# A helical minibinder against a DUF2283 domain-containing protein

The target is a DUF2283 domain-containing protein from Bacteroidota: MKVKYDREVDILYIRLTDKAIDESNEDYPGTIIDYDTDGMVVGIEVMNASKRMAKPDSVELEIA

The starting binder has 89 residues: SKESTILAIEEVAKPIKRKARAGEEVSESDIRNGAKAIASIINEAKGDSKEKLIKVLIFRINFRDSQGNSESVIEALNKLLAQAVELLQ

The two are predicted to dock like this:
Amino acid sequence: MKVKYDREVDILYIRLTDKAIDESNEDYPGTIIDYDTDGMVVGIEVMNASKRMAKPDSVELEIA
Amino acid sequence: SKESTILAIEEVAKPIKRKARAGEEVSESDIRNGAKAIASIINEAKGDSKEKLIKVLIFRINFRDSQGNSESVIEALNKLLAQAVELLQ
Repeated sequence: MKVKYDREVDILYIRLTDKAIDESNEDYPGTIIDYDTDGMVVGIEVMNASKRMAKPDSVELEIA
Repeated sequence: SKESTILAIEEVAKPIKRKARAGEEVSESDIRNGAKAIASIINEAKGDSKEKLIKVLIFRINFRDSQGNSESVIEALNKLLAQAVELLQ
């Protein structure tokens, strides 16, 4: 799993696997889910991350 | 919204990505038609967000979409974006 926060565009990106992204959907408002050709989730993109998370540039991933 | 605009652009790019991934030829007309559609979508997005939309697309090609994708897919995406940007100038 790889996590990157890009300050210039304010996107937190979470890459779950190394498989190629086939399709992307905004399944939740402001959140894009990336899928492979088998429909498995391979990535998550959080737009405007600084407005939605306390510390998007931290690698502390506090998952509930 | 910006997220909806990005997904609309993704839908334009999707068949081109699939052709490149399959080893099929991505013609100049494929790239030209896709670039026109992307530029139209960006123009309709209104306001100062055009520049940020272009930066988001560059991020997707240089980081998000490059992971797991072949050189042919990345080359097609770069051509598509470059032509779309040219149409916006």

The site lies across the target's β-strands and adjoining loops. It mixes hydrophobic side chains (Val9, Ile11, Tyr13, Ile32, Met47) with many acidic ones, including Glu8, Asp22, Glu23, Glu26, Asp34 and Glu45. The binder meets it with helix 1, helix 3 and the loop after helix 3.

All structures and binding outcomes here come from computational prediction, not measurement. Each design is made from the best design so far and compared with it.

## Helix 3 and the loop beyond it

The first design is p.Ile6Val/p.Arg60Tyr. Binder Ile6, on helix 1, grazes target Ile32 and Met47, while Arg60, on helix 3, forms a salt bridge with target Glu45. What follows is a large predicted loss of binding. The complex has no reliable pose. Losing the salt bridge is a plausible cause, but the two mutations cannot be separated.

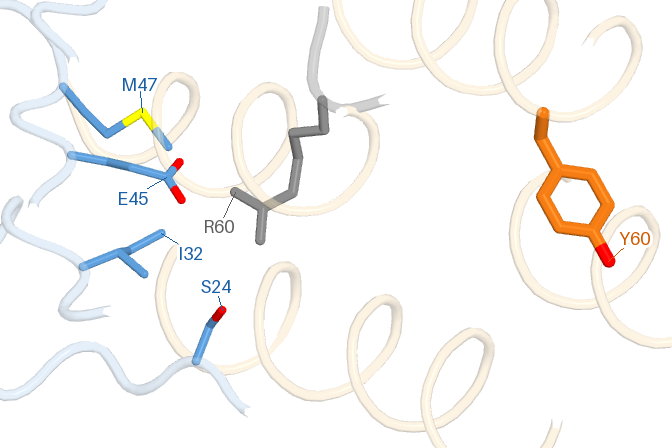
p.Arg60Tyr laid onto the earlier pose, with the old side chain gray, the new one orange, and target Ser24, Ile32, Glu45 and Met47 blue. These views use one predicted model apiece and draw its polar contacts as dashes; the text counts only contacts that most of the models share.

Next, p.Gly68Tyr replaces a loop glycine that brushes target Asp18, Lys19 and Ala20. In the modelled complex, this variant binds less favorably than the start. The tyrosine packs against those residues and target Arg15 and Ile21, but the added contact may not repay the loss of glycine's backbone freedom.

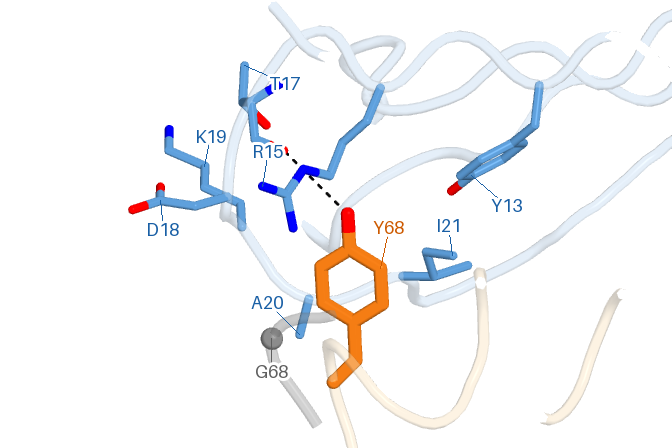
p.Gly68Tyr beside target Arg15, Asp18, Lys19, Ala20 and Ile21.

With p.Arg64Lys, the mutation falls on an arginine that lies against target Tyr13 and Ile21, hydrogen-bonds to Ser24 and pairs with Asp34 and Glu45. The prediction is a severe regression, with no dependable placement of the binder. Lysine keeps the charge, so the site probably needs the broad, flat guanidinium group, which can engage several partners at once.

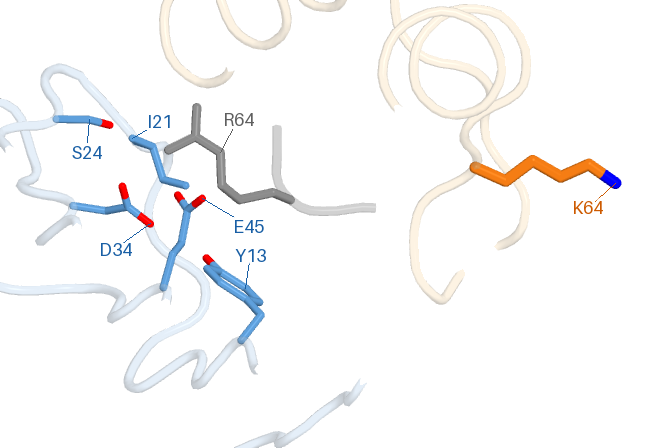
p.Arg64Lys laid onto the earlier pose, among target Tyr13, Ile21, Ser24, Asp34 and Glu45.

Binder Gln67 rests on target Arg15 and hydrogen-bonds to it through both backbone and side chain. Swap in p.Gln67Ile and the binder is predicted to be stronger. Isoleucine keeps the backbone bond and packs against target Arg15 and Asp18, while binder Ile6 settles onto target Ile32. Nonpolar packing here seems worth more than the side-chain hydrogen bond. The mutation is carried forward.

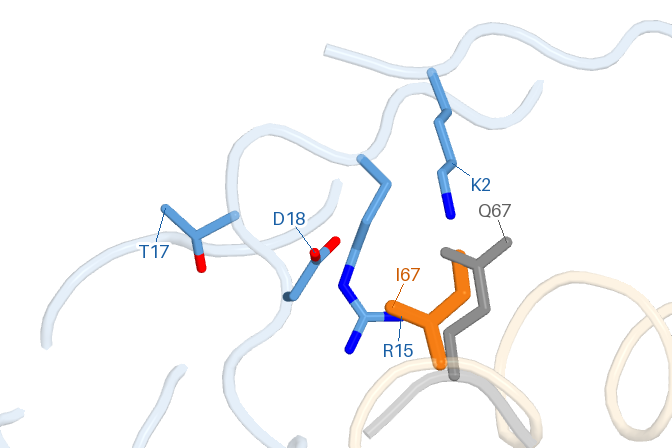
p.Gln67Ile with target Lys2, Arg15, Thr17 and Asp18.

## The two helices across the strands

In p.Glu3Phe/p.Lys52Glu, binder Glu3 starts against target Glu26, Gly30 and Met47, and binder Lys52 just reaches target Glu8 and Val9. The predicted result is impaired binding. Phe3 keeps the same partners and Glu52 has no lasting contact, while binder Ile6 and Leu7 lose target Ile32 and Asn25, respectively. A new acid near target Glu8 may outweigh any relief of repulsion at Glu26.

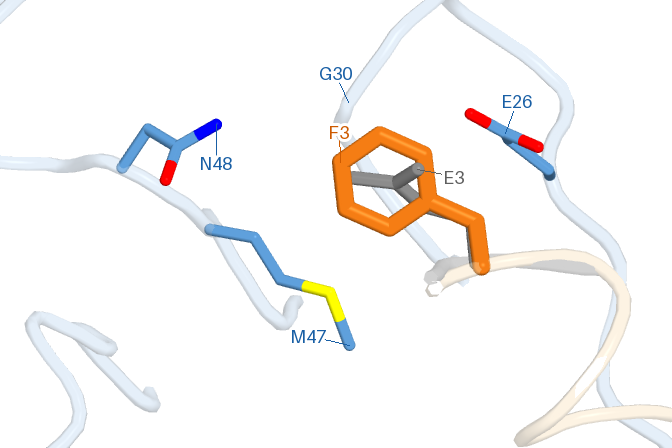
p.Glu3Phe with target Glu26, Gly30, Met47 and Asn48.

The design p.Lys52Tyr/p.Phe63Val changes the same lysine along with a phenylalanine that leans on target Lys4. As modelled, it binds more favorably than the best design so far. Tyr52 packs against target Val9 and hydrogen-bonds to its backbone, and Val63 touches target Lys4 and Tyr13. Binder Lys2 and Arg21 also gain hydrogen bonds, to target Asn48 and the Ile21 backbone. Either mutation could be improving the seating of helix 3, and both are kept.

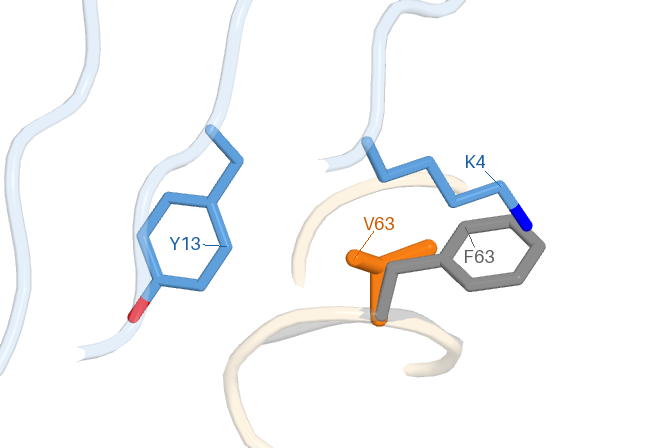
p.Phe63Val with target Lys4 and Tyr13.

Then comes p.Leu7Lys/p.Phe59Gly. Binder Leu7 covers target Ser24, Asn25, Glu26 and Ile32, and binder Phe59 covers target Asp6, Val9, Ile11 and Tyr13. This computes as a large step backward. Lys7 exchanges its packing for a hydrogen bond to the target's Ser24 backbone, and Gly59 hardly reaches the surface. Both helices probably lose hydrophobic support.

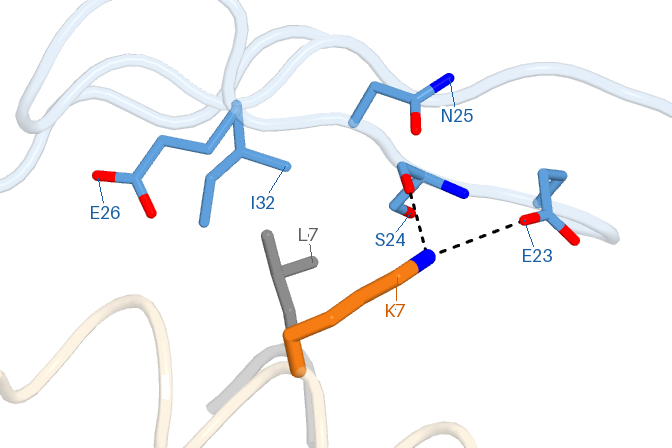
p.Leu7Lys with target Glu23, Ser24, Asn25, Glu26 and Ile32.

Put p.Leu7Met/p.Phe59Leu into those same two patches and the binder is predicted to be far weaker. Met7 loses target Glu26, and Leu59 holds only target Asp6 and Ile11. Both remain hydrophobic, which suggests that shape matters in at least one of these positions.

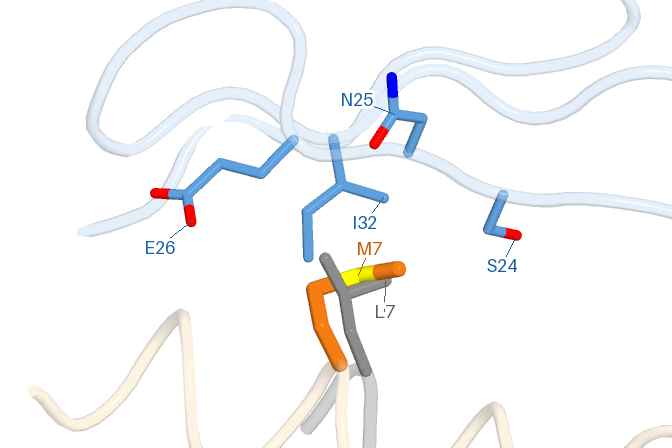
p.Leu7Met with target Ser24, Asn25, Glu26 and Ile32.

The single mutation p.Phe59Gln replaces just the ring over target Val9, Ile11 and Tyr13. What follows is a steep fall in predicted binding. Glutamine packs only against target Asp6, and binder Arg64 loses its packing with target Tyr13 and Asp34. A polar amide appears to be poor cover for this hydrophobic patch.

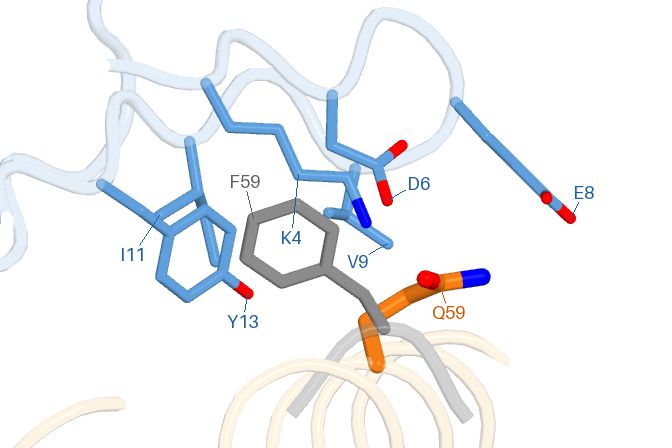
p.Phe59Gln with target Asp6, Val9, Ile11 and Tyr13.

## The face of helix 1

The mutation p.Glu3Ala shortens the binder glutamate lying against target Gly30, Met47 and the like-charged Glu26. In the computed complex, it binds about as favorably as the best design so far and is not kept. Alanine touches target Glu26 and Ile32, so reduced repulsion may be offset by the lost contacts.

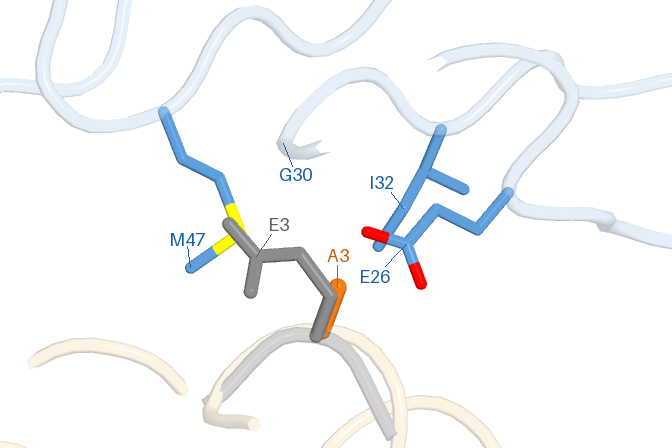
p.Glu3Ala with target Glu26, Gly30, Ile32 and Met47.

In p.Ile6Leu/p.Glu10Asp, binder Ile6 starts on target Ile32 and Met47, while binder Glu10 has no consistent partner. The prediction is an improvement, and both mutations are carried forward. Leu6 keeps the same neighbours and Asp10 brushes target Ser24. Binder Arg64 gains packing with target Glu45 but gives up its Ser24 hydrogen bond and Asp34 packing. The fit may be subtly better, though the contacts do not clearly explain the gain.

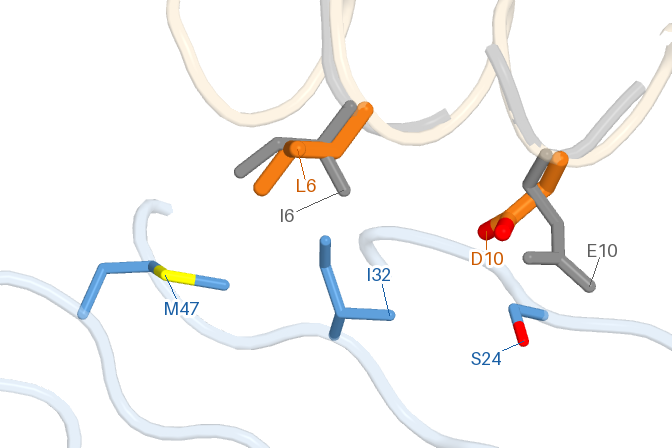
p.Ile6Leu/p.Glu10Asp with target Ser24, Ile32 and Met47.

## Around target Tyr13, Arg15 and Glu45

Binder Ile67 holds target Arg15 and Asp18, and Gly68 skims the target loop from Asp18 to Ala20. Swap in p.Ile67Met/p.Gly68Ile and the binder is expected to be much weaker. Met67 reaches target Lys2, Tyr13 and Arg15 but loses the backbone hydrogen bond, while Ile68 meets target Arg15, Asp18 and Ile21. As with tyrosine earlier, bulk at position 68 may strain the binder's loop.

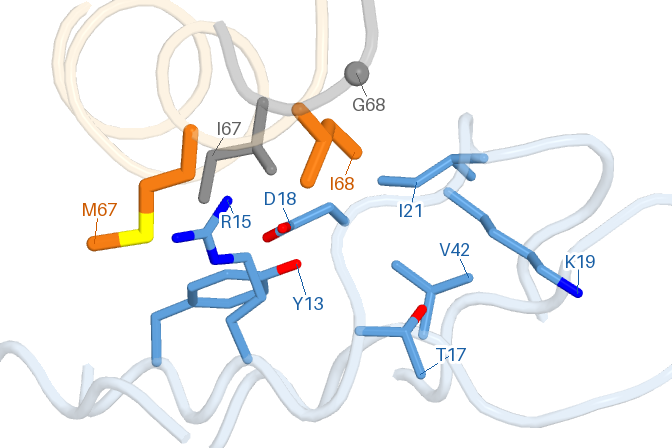
p.Ile67Met/p.Gly68Ile with target Tyr13, Arg15, Asp18 and Ile21.

The mutation p.Arg60Asp reverses the charge of the residue paired with target Glu45. Predicted binding is badly impaired, and no trustworthy pose emerges. The likely reason is that repulsion replaces a salt bridge, in keeping with the earlier design that lost this arginine.

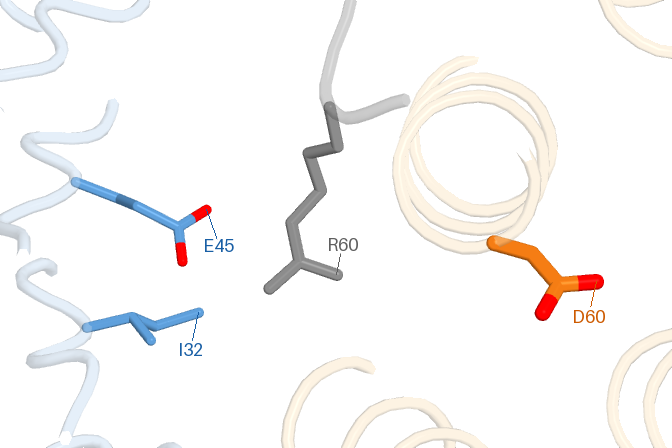
p.Arg60Asp laid onto the earlier pose, near target Ile32 and Glu45.

Now p.Phe59Leu appears alone, replacing the ring over target Asp6, Val9, Ile11 and Tyr13. The modelled variant binds less favorably. Leucine touches target Lys4, Asp6 and Ile11 but misses Val9 and Tyr13, so it is probably too small to span the patch. The loss is milder than when it accompanies p.Leu7Met, although the backgrounds differ.

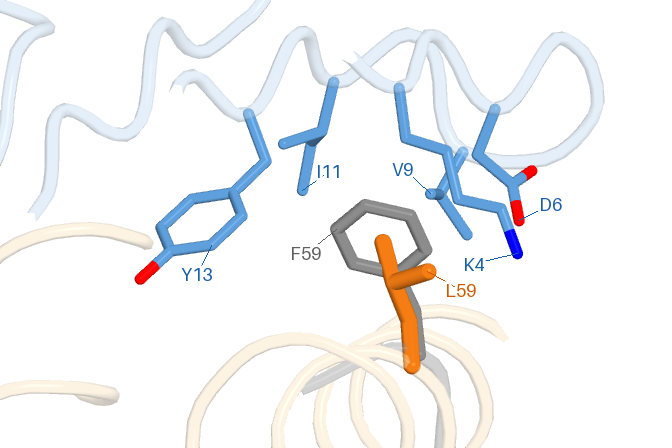
p.Phe59Leu with target Lys4, Asp6, Val9, Ile11 and Tyr13.

A turn along the helix, p.Val63Tyr replaces the valine on target Lys4 and Tyr13. The prediction is essentially no change, and valine stays. The new ring touches only target Lys4, so this position seems to tolerate quite different sizes.

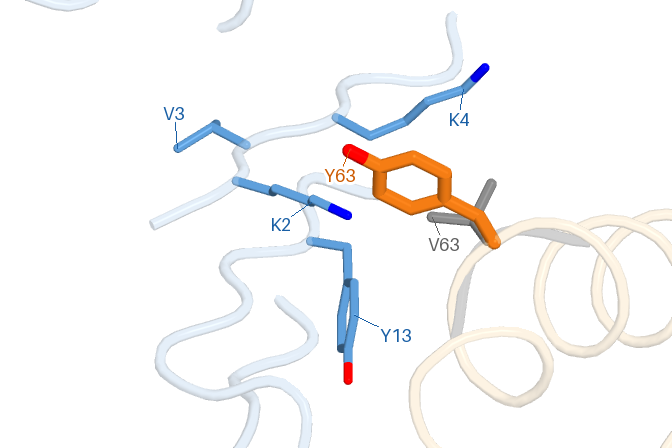
p.Val63Tyr with target Lys2, Val3, Lys4 and Tyr13.

## The hydrophobic patch and the rim

Binder Lys2 hydrogen-bonds to target Asn48, while binder Phe59 spans its hydrophobic patch. Introduce p.Lys2Met/p.Phe59Asn and the binder ends up weaker in the prediction. Met2 finds no stable partner. Asn59 hydrogen-bonds to target Asp6 and Tyr13 and retains Val9, but loses Ile11. Those bonds may partly compensate for the missing ring, though the paired mutation leaves this uncertain.

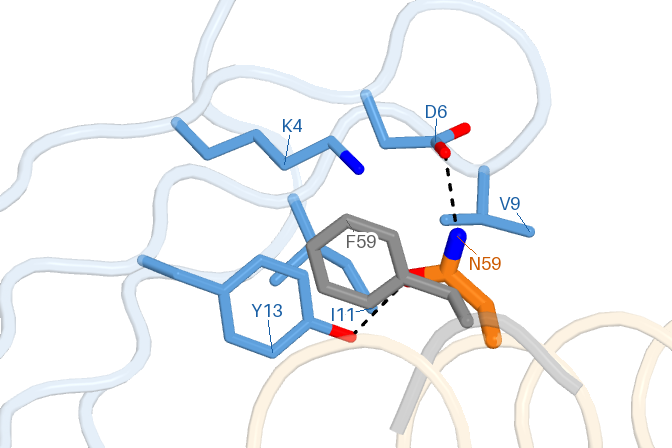
p.Phe59Asn with target Lys4, Asp6, Val9, Ile11 and Tyr13.

The mutation p.Asp10Ser changes a residue that only grazes target Ser24. What follows is a drop in predicted binding. Serine makes no sustained contact, binder Leu6 loses target Ile32, and binder Glu11 sits near the like-charged target Glu23, although binder Lys14 and Arg18 also engage that acid. Asp10 may help indirectly, through the placement of helix 1.

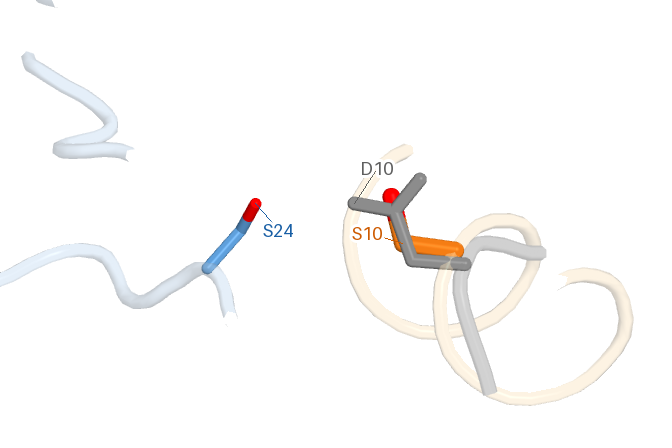
p.Asp10Ser with target Ser24.

In p.Lys2Leu/p.Lys14Arg, one binder lysine starts bonded to target Asn48 and the other lightly touches target Asp22 and Glu23. In the modelled complex, the variant binds far less favorably. Leu2 rests on target Met47 and Arg14 pairs with target Glu23, with more polar contacts forming nearby. However, binder Phe59 and Arg64 both lose target Tyr13, and binder Val63 loses target Lys4. The binder may be drawn toward the acidic edge at the expense of helix 3.

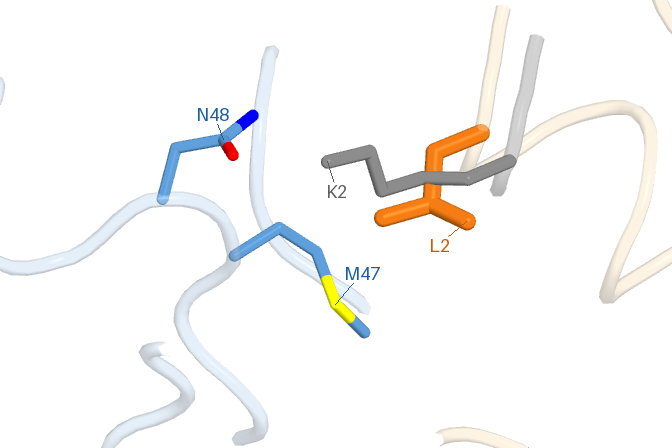
p.Lys2Leu with target Met47 and Asn48.

The design p.Glu3Tyr/p.Asn69Trp alters the glutamate on target Glu26, Gly30, Ile32 and Met47, and a loop asparagine that brushes target Ala20. The computed result is a major regression. Trp69 packs against that alanine, but Tyr3 has no steady hold on the target. Lost packing at the start of helix 1 may contribute, as may bulk in the loop.

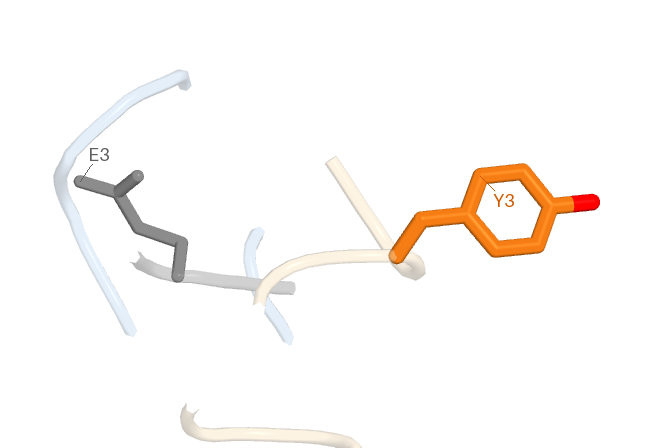
p.Glu3Tyr with the old binder laid onto the new pose and no target residue near enough to draw.

## The interface as a whole

The best design overall is p.Ile6Leu/p.Glu10Asp/p.Lys52Tyr/p.Phe63Val/p.Gln67Ile. It is predicted to bind far better than the start, with a confidently modelled interface.

Its sequence is: SKESTLLAIDEVAKPIKRKARAGEEVSESDIRNGAKAIASIINEAKGDSKEYLIKVLIFRINVRDSIGNSESVIEALNKLLAQAVELLQ

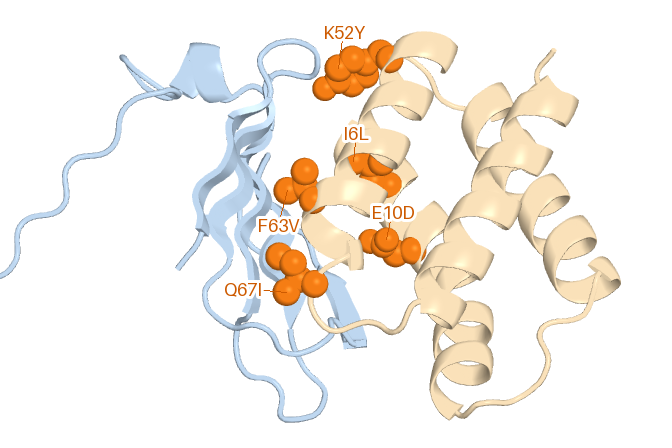
The final complex, with the target pale blue, the binder pale orange and side chains that differ from the start as orange spheres.

The predictions favor an interface built around binder helix 3, with Phe59 spanning target Val9, Ile11 and Tyr13, Arg60 paired with target Glu45, and Arg64 reaching both target Asp34 and Glu45. In the following loop, they favor isoleucine at 67 against target Arg15, then glycine at 68. On helix 1, leucines at 6 and 7 cover target Ile32, and aspartate does better than serine at 10. The support for those leucines, for Tyr52 against target Val9 and for Lys2 against target Asn48 comes only from paired mutations.

Binder position 63 accepts valine or tyrosine, and position 3 glutamate or alanine. The predictions argue against smaller or polar residues at 59, an acid at 60, even lysine at 64, and bulk at 68. Extra contacts at the rim are not expected to help if they cost helix 3 its packing around target Tyr13.